# Design review: a minibinder for a Tannerella S23 ribosomal protein

Target, the S23 ribosomal protein from Tannerella: MSREIRTHKDLLVWQQGMELVVLVYRMTWTFPKYEIYALSNQMQRAAVSIPTNVAEGFGRRGRQELVQFLYIALGSASEVETLLIIAERLNYINHESFRKTEELLDNIIRMIGGLIRSIKQKE

Starting binder, 83 residues: SRARRRIRELIAEAGSLHGYYFVDFDDDDDEEARSSLVKVLEKIKDAMKDSGDDALEGVDLESLSLDEQFKLIREIVNSFYNQ

This is the structural model for those sequences.
């Protein structure tokens, strides 16, 4: 009864993905203007892809379909990780901001990986 | 720090378990989910205490319903990452 309506918005991994999106958008606002359609755009798109693929996988309500979308989200998370490293090496973000964002991202990657494993092992 | 890394890893484990039981595929059992999550929450409580954070010491984790566990996990995560 109290669980009759469940949406992707209640998933911890989705909530963490949304927090990552906000961090990435705020971070990229400080990047050089010439990055708007380059690094900034790439990071923003990759970050958005994480919670959106989690949501789409949940909406499909199929075990195999959820896993497929979780793998896509995981690939997007790896892309964000790479882009964060690029931004740090270009000195677009300081070490504190990099570590904070990397920690959140690492936790999202672990959550997605653990969720995938749990779904596949139950089979 | 090592304590922070351990807490981070336990949060990820909780998040994975939360997600697995939350999607409610076949054979879901609320008591099984609650039992599994309480074990992870106890580990988080111990790791926080080891790092000098006693925020969970007054919480009776065994008495929490599954919904209360989900809410607590979300609160822990938000506090951890939004400091």
């Amino acid at each position: 009864m109290s669980r009759e309506i469940r949406t992707h918005k209640d998933l911890l991994v989705w909530q963490q993905g949304m927090e990552l999106v906000v961090l990435v958008y705020r971070m990229t606002w400080t990047f050089p203007k010439y990055e708007i359609y380059a690094l900034s755009n790439q990071m923003q798109r990759a970050a958005v892809s994480i919670p959106t693929n989690v949501a789409e996988g949940f909406g499909r309500r199929g075990r195999q379909e959820l896993v497929q979308f979780l793998y896509i989200a995981l690939g997007s998370a790896s892309e964000v990780e790479t882009l964060l490293i690029i931004a740090e090496r270009l000195n677009y973000i300081n070490h504190e901001s990099f570590r904070k964002t990397e920690e959140l991202l690492d936790n999202i990657i672990r959550m997605i990986g653990g969720l995938i494993r749990s779904i596949k092992q139950k089979e | 720090s090592r304590a922070r890394r351990r807490i981070r890893e336990l949060i990820a484990e909780a998040g994975s378990l939360h997600g697995y039981y939350f999607v409610d595929f076949d054979d879901d059992d609320d008591e099984e989910a609650r039992s599994s999550l309480v074990k992870v929450l106890e580990k988080i409580k111990d790791a926080m205490k080891d790092s000098g954070d006693d925020a969970l010491e007054g919480v009776d984790l065994e008495s929490l319903s599954l919904d209360e566990q989900f809410k607590l996990i979300r609160e822990i995560v938000n506090s951890f990452y939004n400091q």

The site was mostly helical. The binder's first helix ran from a charged patch (target E103, D106 and R110), past target G114 and L115, to a largely hydrophobic surface around target L11, F58 and L66. Its third helix met target L12, Q16, L104 and N107.

All structures and outcomes here were computed rather than measured, so every binding effect is a prediction. Each step applied its changes to the incumbent, the best design up to that point. Changes always refer to binder residues.

## The first helix and the loop beyond it

Step 1. The variant carrying F25→D and D30→E was predicted to bind about as well as the starting design, which stayed the incumbent. In the loop, F25 had lain against target R61, G62, R63 and L66, whereas aspartate only grazed target R3. In the second helix, E30 dropped the salt bridge D30 had made to R3. Compensation may have come from binder D24, which paired with target R63, and binder H18, which gained hydrogen bonds to the target backbone.

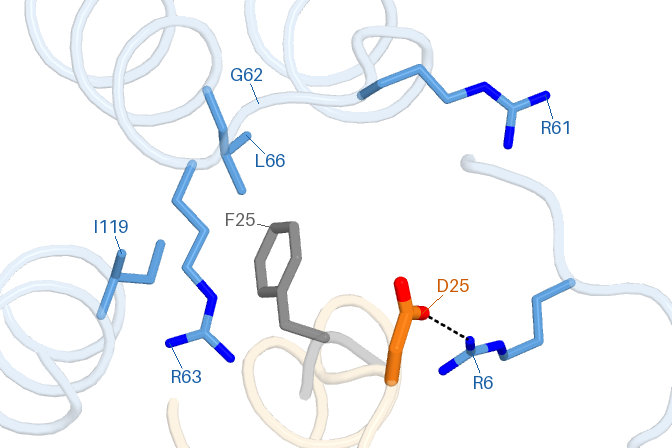
F25→D near target R61, G62, R63 and L66, with the old side chain in gray, the new one in orange and target residues in blue. In every panel, a dashed line is a polar contact in that particular model; the text counts only contacts that most of the models share.

Step 2. Owing to A12→M and D67→N, the modelled complex weakened sharply, and the pair was discarded. No reliable placement of the binder emerged. A12 had rested on target R110, while D67, in the third helix, had no lasting contact. Methionine may have crowded a spot suited to a small side chain, though the two changes were not tested apart.

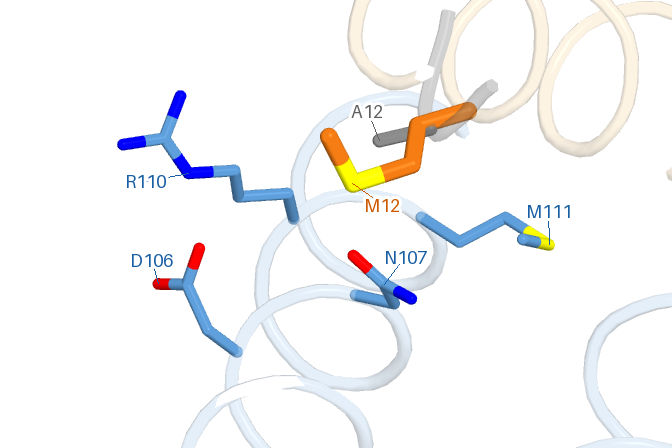
A12→M beside target N107, R110 and M111.

Step 3. Once Y20→W and D27→V were in place, the binder was expected to bind more loosely, so neither was kept. Tryptophan covered target S118, I119 and K122 as tyrosine had, but lost the hydrogen bond to K122. Binder E9 also lost its salt bridge to target R110. Loop position 27 stayed clear of the target, so the bulkier ring was a plausible culprit.

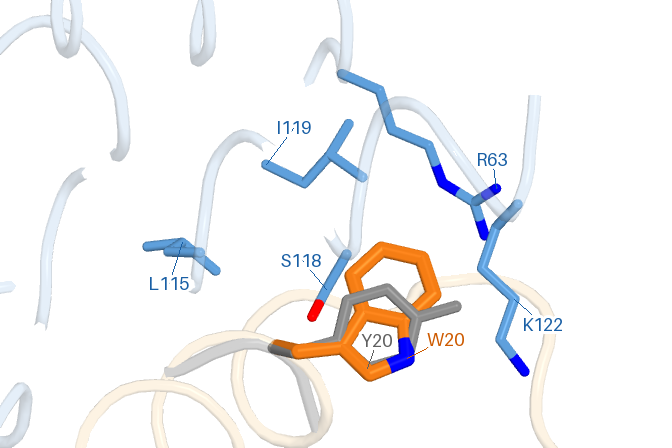
Y20→W beside target S118, I119 and K122.

Step 4. For this binder, H18→Q with G19→A helped predicted binding, and the variant became the incumbent. Q18 kept histidine's contact with target L11 and added hydrogen bonds to the backbone of target D10 and L12, a job well suited to a flexible amide. A19 settled on target L115, which glycine had only brushed, and binder Y20 reached L115 too. Alanine also favors a helix more than glycine does, so either change could have contributed.

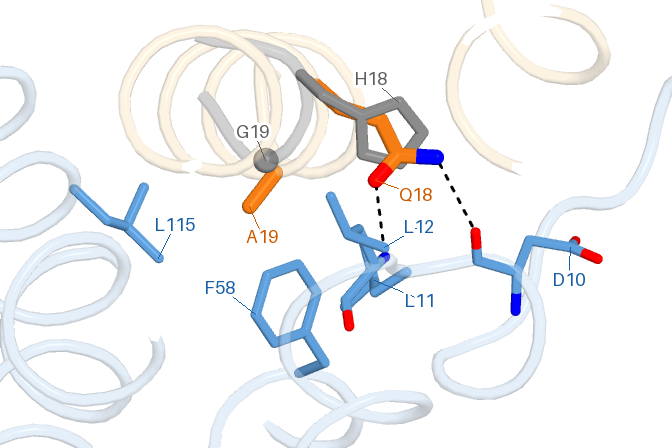
H18→Q and G19→A among target D10, L11, L12 and L115.

Step 5. Grafting A19→E and V77→I onto the incumbent loosened its modelled grip, and both were dropped. E19 reached target L11 and L12 as well as L115, and hydrogen-bonded to the backbone of target L12 and V13. However, binder S16 and Q18 lost their backbone partners at target M111 and D10, respectively. Burying a charge among leucines probably cost more than the new contacts repaid. In the third helix, I77 touched target L12 just as valine had.

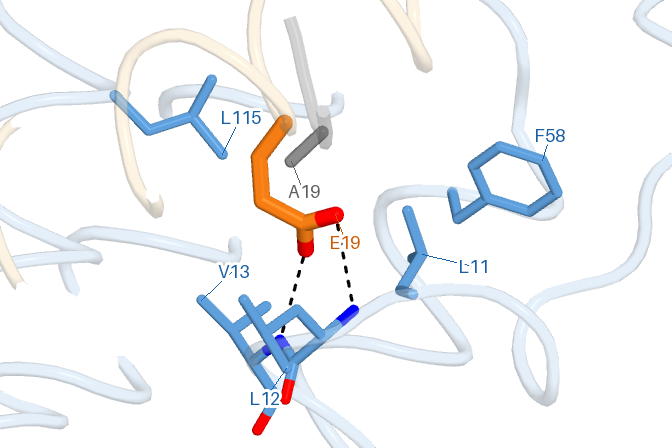
E19, from A19→E, among target L11, L12, V13 and L115.

Step 6. With Y20→I and R74→K, the binder held the target about as firmly in the model, and the incumbent stood. Isoleucine retained target L115, S118 and I119 but let go of K122, which paired with binder D24 instead. An aromatic ring therefore seemed dispensable here. Third-helix position 74 skimmed target Q15 with either basic residue.

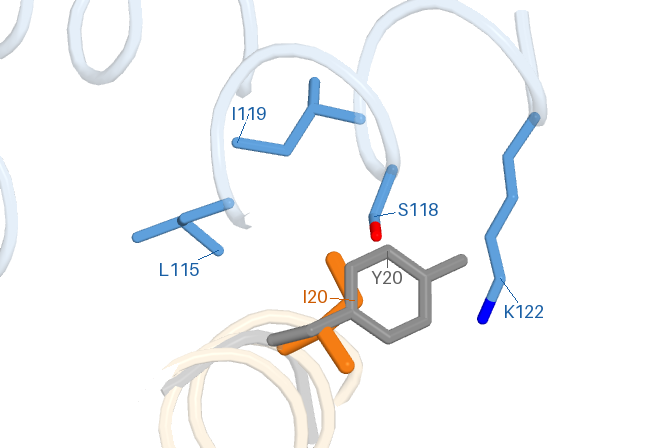
Y20→I beside target L115, S118, I119 and K122.

Step 7. The F22→L and F25→V variant was predicted to bind about equally well and did not displace the incumbent. Leucine preserved the packing of F22 against target R6, D10 and L11. Valine gave up the contacts of F25 with target G62 and R63, again suggesting that this loop ring contributed little.

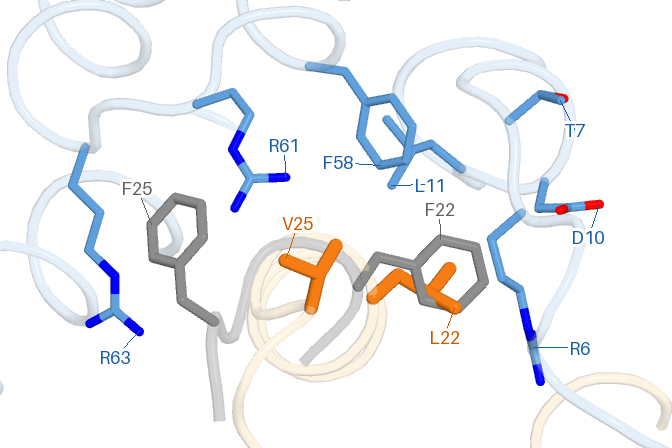
F22→L and F25→V near target R6, D10, L11 and R63.

Step 8. Owing to G15→N and Y20→L, the computed complex became far weaker, and the variant was set aside. Its position on the target was too uncertain to read contacts from. G15 had lightly touched target L12 and M111, perhaps leaving no room for a side chain. The tolerance of isoleucine at position 20 pointed toward asparagine as the problem, without clearing leucine.

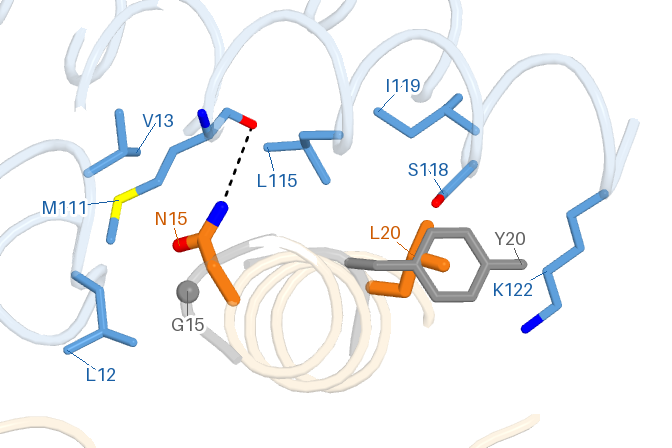
G15→N and Y20→L near target L12, M111, L115 and I119.

Step 9. Once S16→Y, Q18→R and V23→S were introduced, predicted binding was much looser, and the incumbent remained. No dependable binding arrangement was found. S16 had sat against target G114 and hydrogen-bonded to the backbone of target M111, a close fit that tyrosine would probably overfill. The variant also replaced the amide of Q18 and the hydrophobic contact of V23 with target F58 and L66, so no single cause could be assigned.

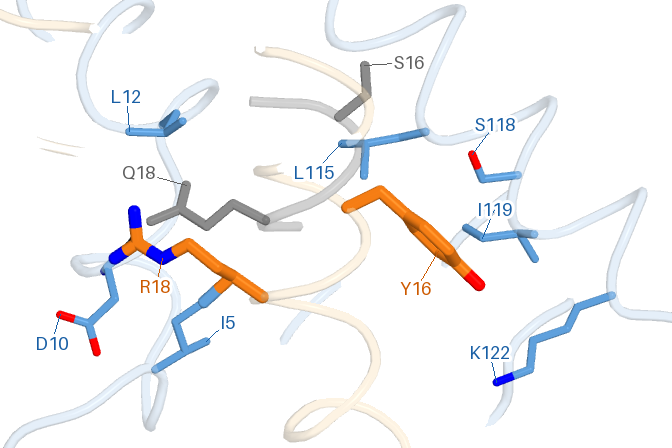
S16→Y and Q18→R near target D10, L12, L115 and S118.

Step 10. For this binder, E9→M, F22→Y and D30→V together were roughly neutral for predicted binding and were not retained. M9 traded a salt bridge with target R110 for packing against it, as arginine's long aliphatic stem allows. Y22 kept target R6, D10 and L11 and added F58. V30 only brushed target R3.

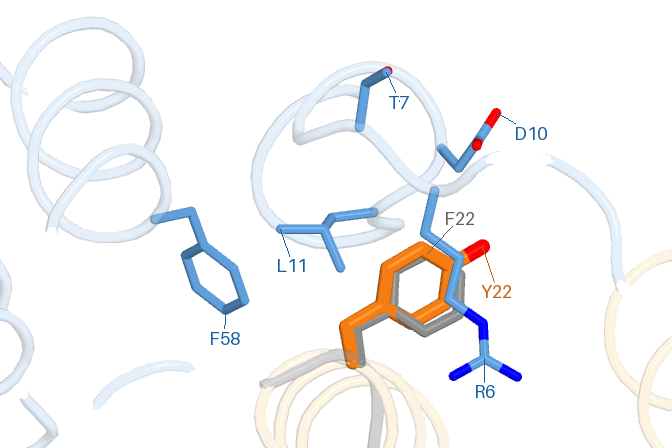
F22→Y beside target R6, D10, L11 and F58.

## The third helix and the surface around target F58

Step 11. Grafting V40→L, I73→L and Y81→F onto the incumbent improved its modelled grip, and all three were carried forward. Y81 had hydrogen-bonded to target N107; without the hydroxyl, the ring packed against target E103, L104 and N107. L73 made fuller contact with target L12 than isoleucine had, and binder V77 regained target Q16. Closer nonpolar packing along the third helix was a likely explanation. Position 40, in the second helix, stayed off the target.

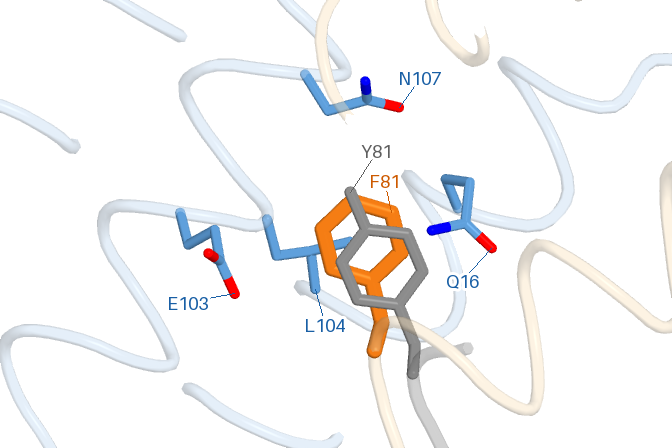
Y81→F among target Q16, E103, L104 and N107.

Step 12. With V23→A and R74→N, the binder was predicted to hold the target more firmly, making this the new incumbent. Both side chains lost contact: A23 only grazed target F58 and L66, and N74 left target Q15 and just brushed L12. Elsewhere, binder S16 gained a hydrogen bond to the backbone of target L115, Y20 gained one to target R63, and D24 formed a salt bridge with target R3. Trimming may have let the binder seat better.

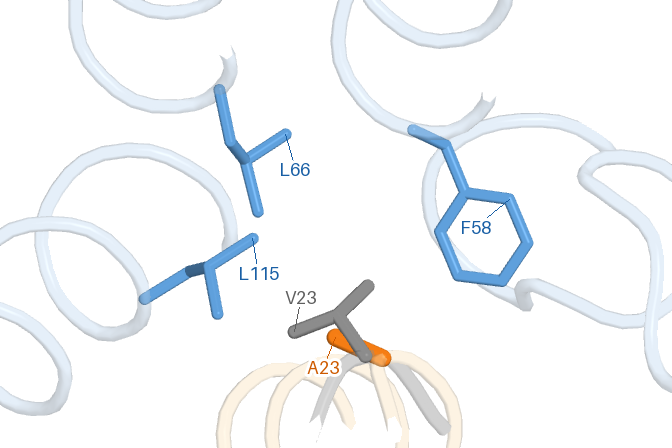
V23→A beside target F58, L66 and L115.

## The first helix and the loops

Step 13. The S16→T and F22→K variant was expected to bind worse and was not kept. Threonine retained the hydrogen bond to the backbone of target M111 but exchanged the one at L115 for packing. Of the target residues F22 had covered (R6, D10, L11 and F58), lysine kept only L11. A positive charge near R6, in place of a broad nonpolar face, was probably a poor match.

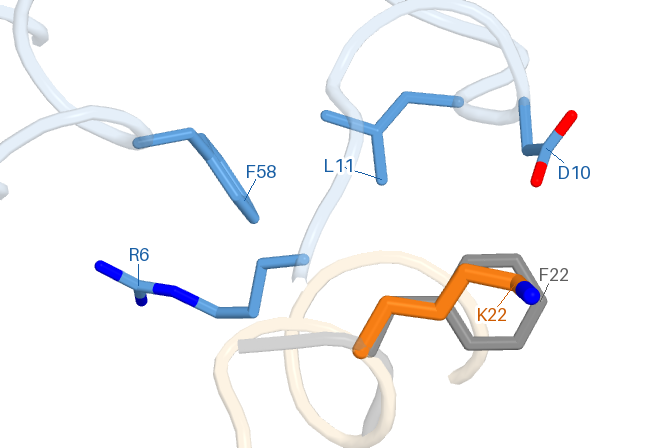
F22→K near target R6, D10, L11 and F58.

Step 14. Owing to A12→L and Q18→K, the modelled complex weakened, leaving the incumbent in place. Leucine spread from target R110 onto N107 and M111, but binder R4 and R8 lost their salt bridge and packing, respectively, with target E103. The added bulk may have shifted the helix. K18 still bonded to the backbone of target D10 but lost L12; unlike glutamine, lysine cannot both donate and accept hydrogen bonds.

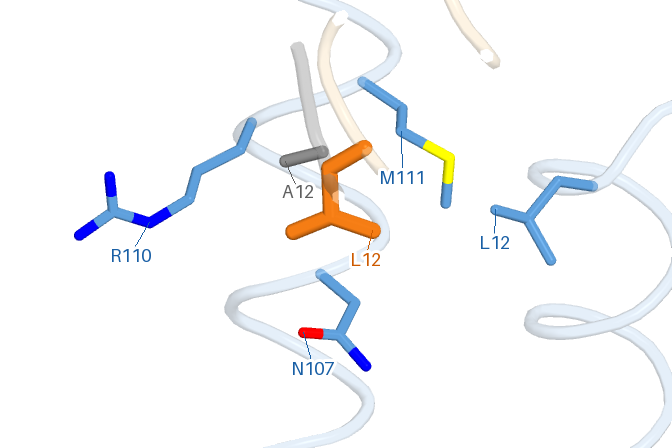
A12→L beside target N107, R110 and M111.

Step 15. Once F22→K, D24→A and D29→S were made, the binder was predicted to bind far more loosely, and they were rejected. K22 touched target D10 and L11 but lost R6 and F58. A24 gave up the salt bridge to target R3, while loop position 29 had no stable contact either way. Binder E32 and D67 also lost their bridges to target K122 and R6. Adding a positive charge and removing negative ones probably suited this basic surface badly.

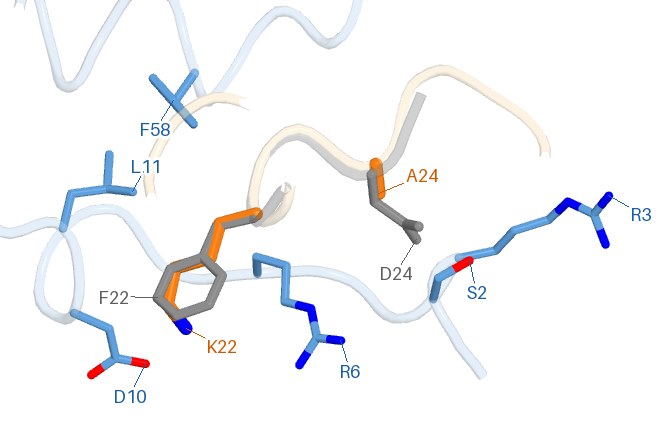
F22→K and D24→A near target R3, R6, D10, L11 and F58.

Step 16. For this binder, S35→A with A55→S left predicted binding about the same, and the incumbent stood. Neither position, in the second helix and a loop respectively, engaged the target before or after.

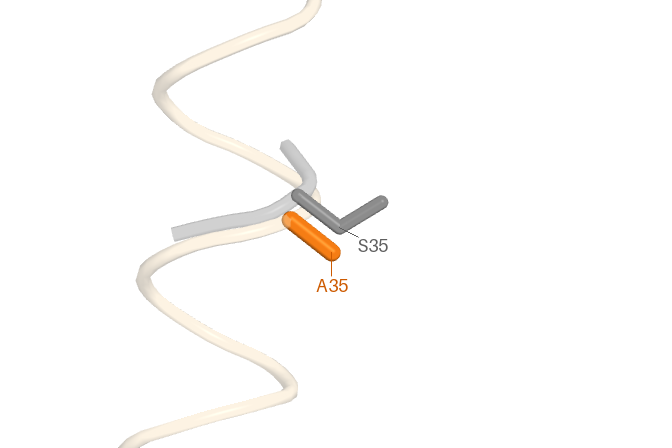
S35→A, with no target residue close enough to be drawn.

## The interface as a whole

The best design came from step 12 and carried H18→Q, G19→A, V23→A, V40→L, I73→L, R74→N and Y81→F. It was predicted to bind far better than the start, with a confidently modelled interface.

Its sequence: SRARRRIRELIAEAGSLQAYYFADFDDDDDEEARSSLVKLLEKIKDAMKDSGDDALEGVDLESLSLDEQFKLLNEIVNSFFNQ

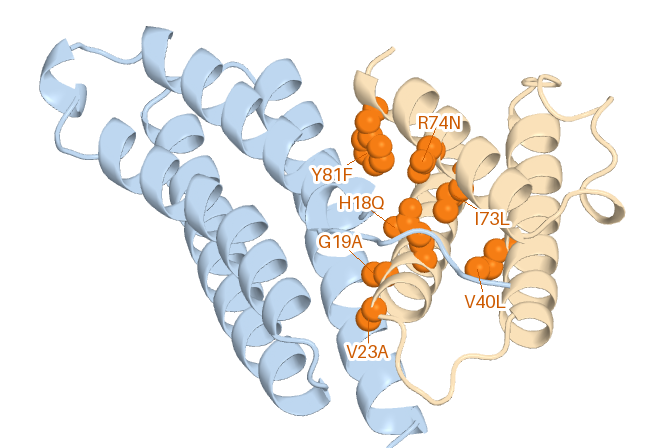
The whole final complex, with the target in pale blue, the binder in pale orange and side chains that differ from the start as orange spheres.

Because changes came in groups, the preferences at individual positions remained inferences. Along the binder's first helix, the predictions favored small residues where it lay close to the target: A12, G15, S16, A19 and A23. They favored Q18 for bonding to the backbone of target D10 and L12. Position 20 accepted tyrosine or isoleucine against target L115 and I119, and position 22 accepted phenylalanine, tyrosine or leucine against target L11.

On the third helix, they favored nonpolar L73, V77 and F81 against target L12, Q16 and L104. Complementary charges ringed this core, with binder R4 and R8 facing target E103 and D106, and binder D24, E32 and D67 facing target R3, K122 and R6. Binder positions 9, 25 and 30 were more forgiving.

The predictions argued against added bulk at binder positions 12, 15 and 16, glutamate at 19, tryptophan at 20, positive charge at 18 or 22, and stripping acidic residues from the loop around D24.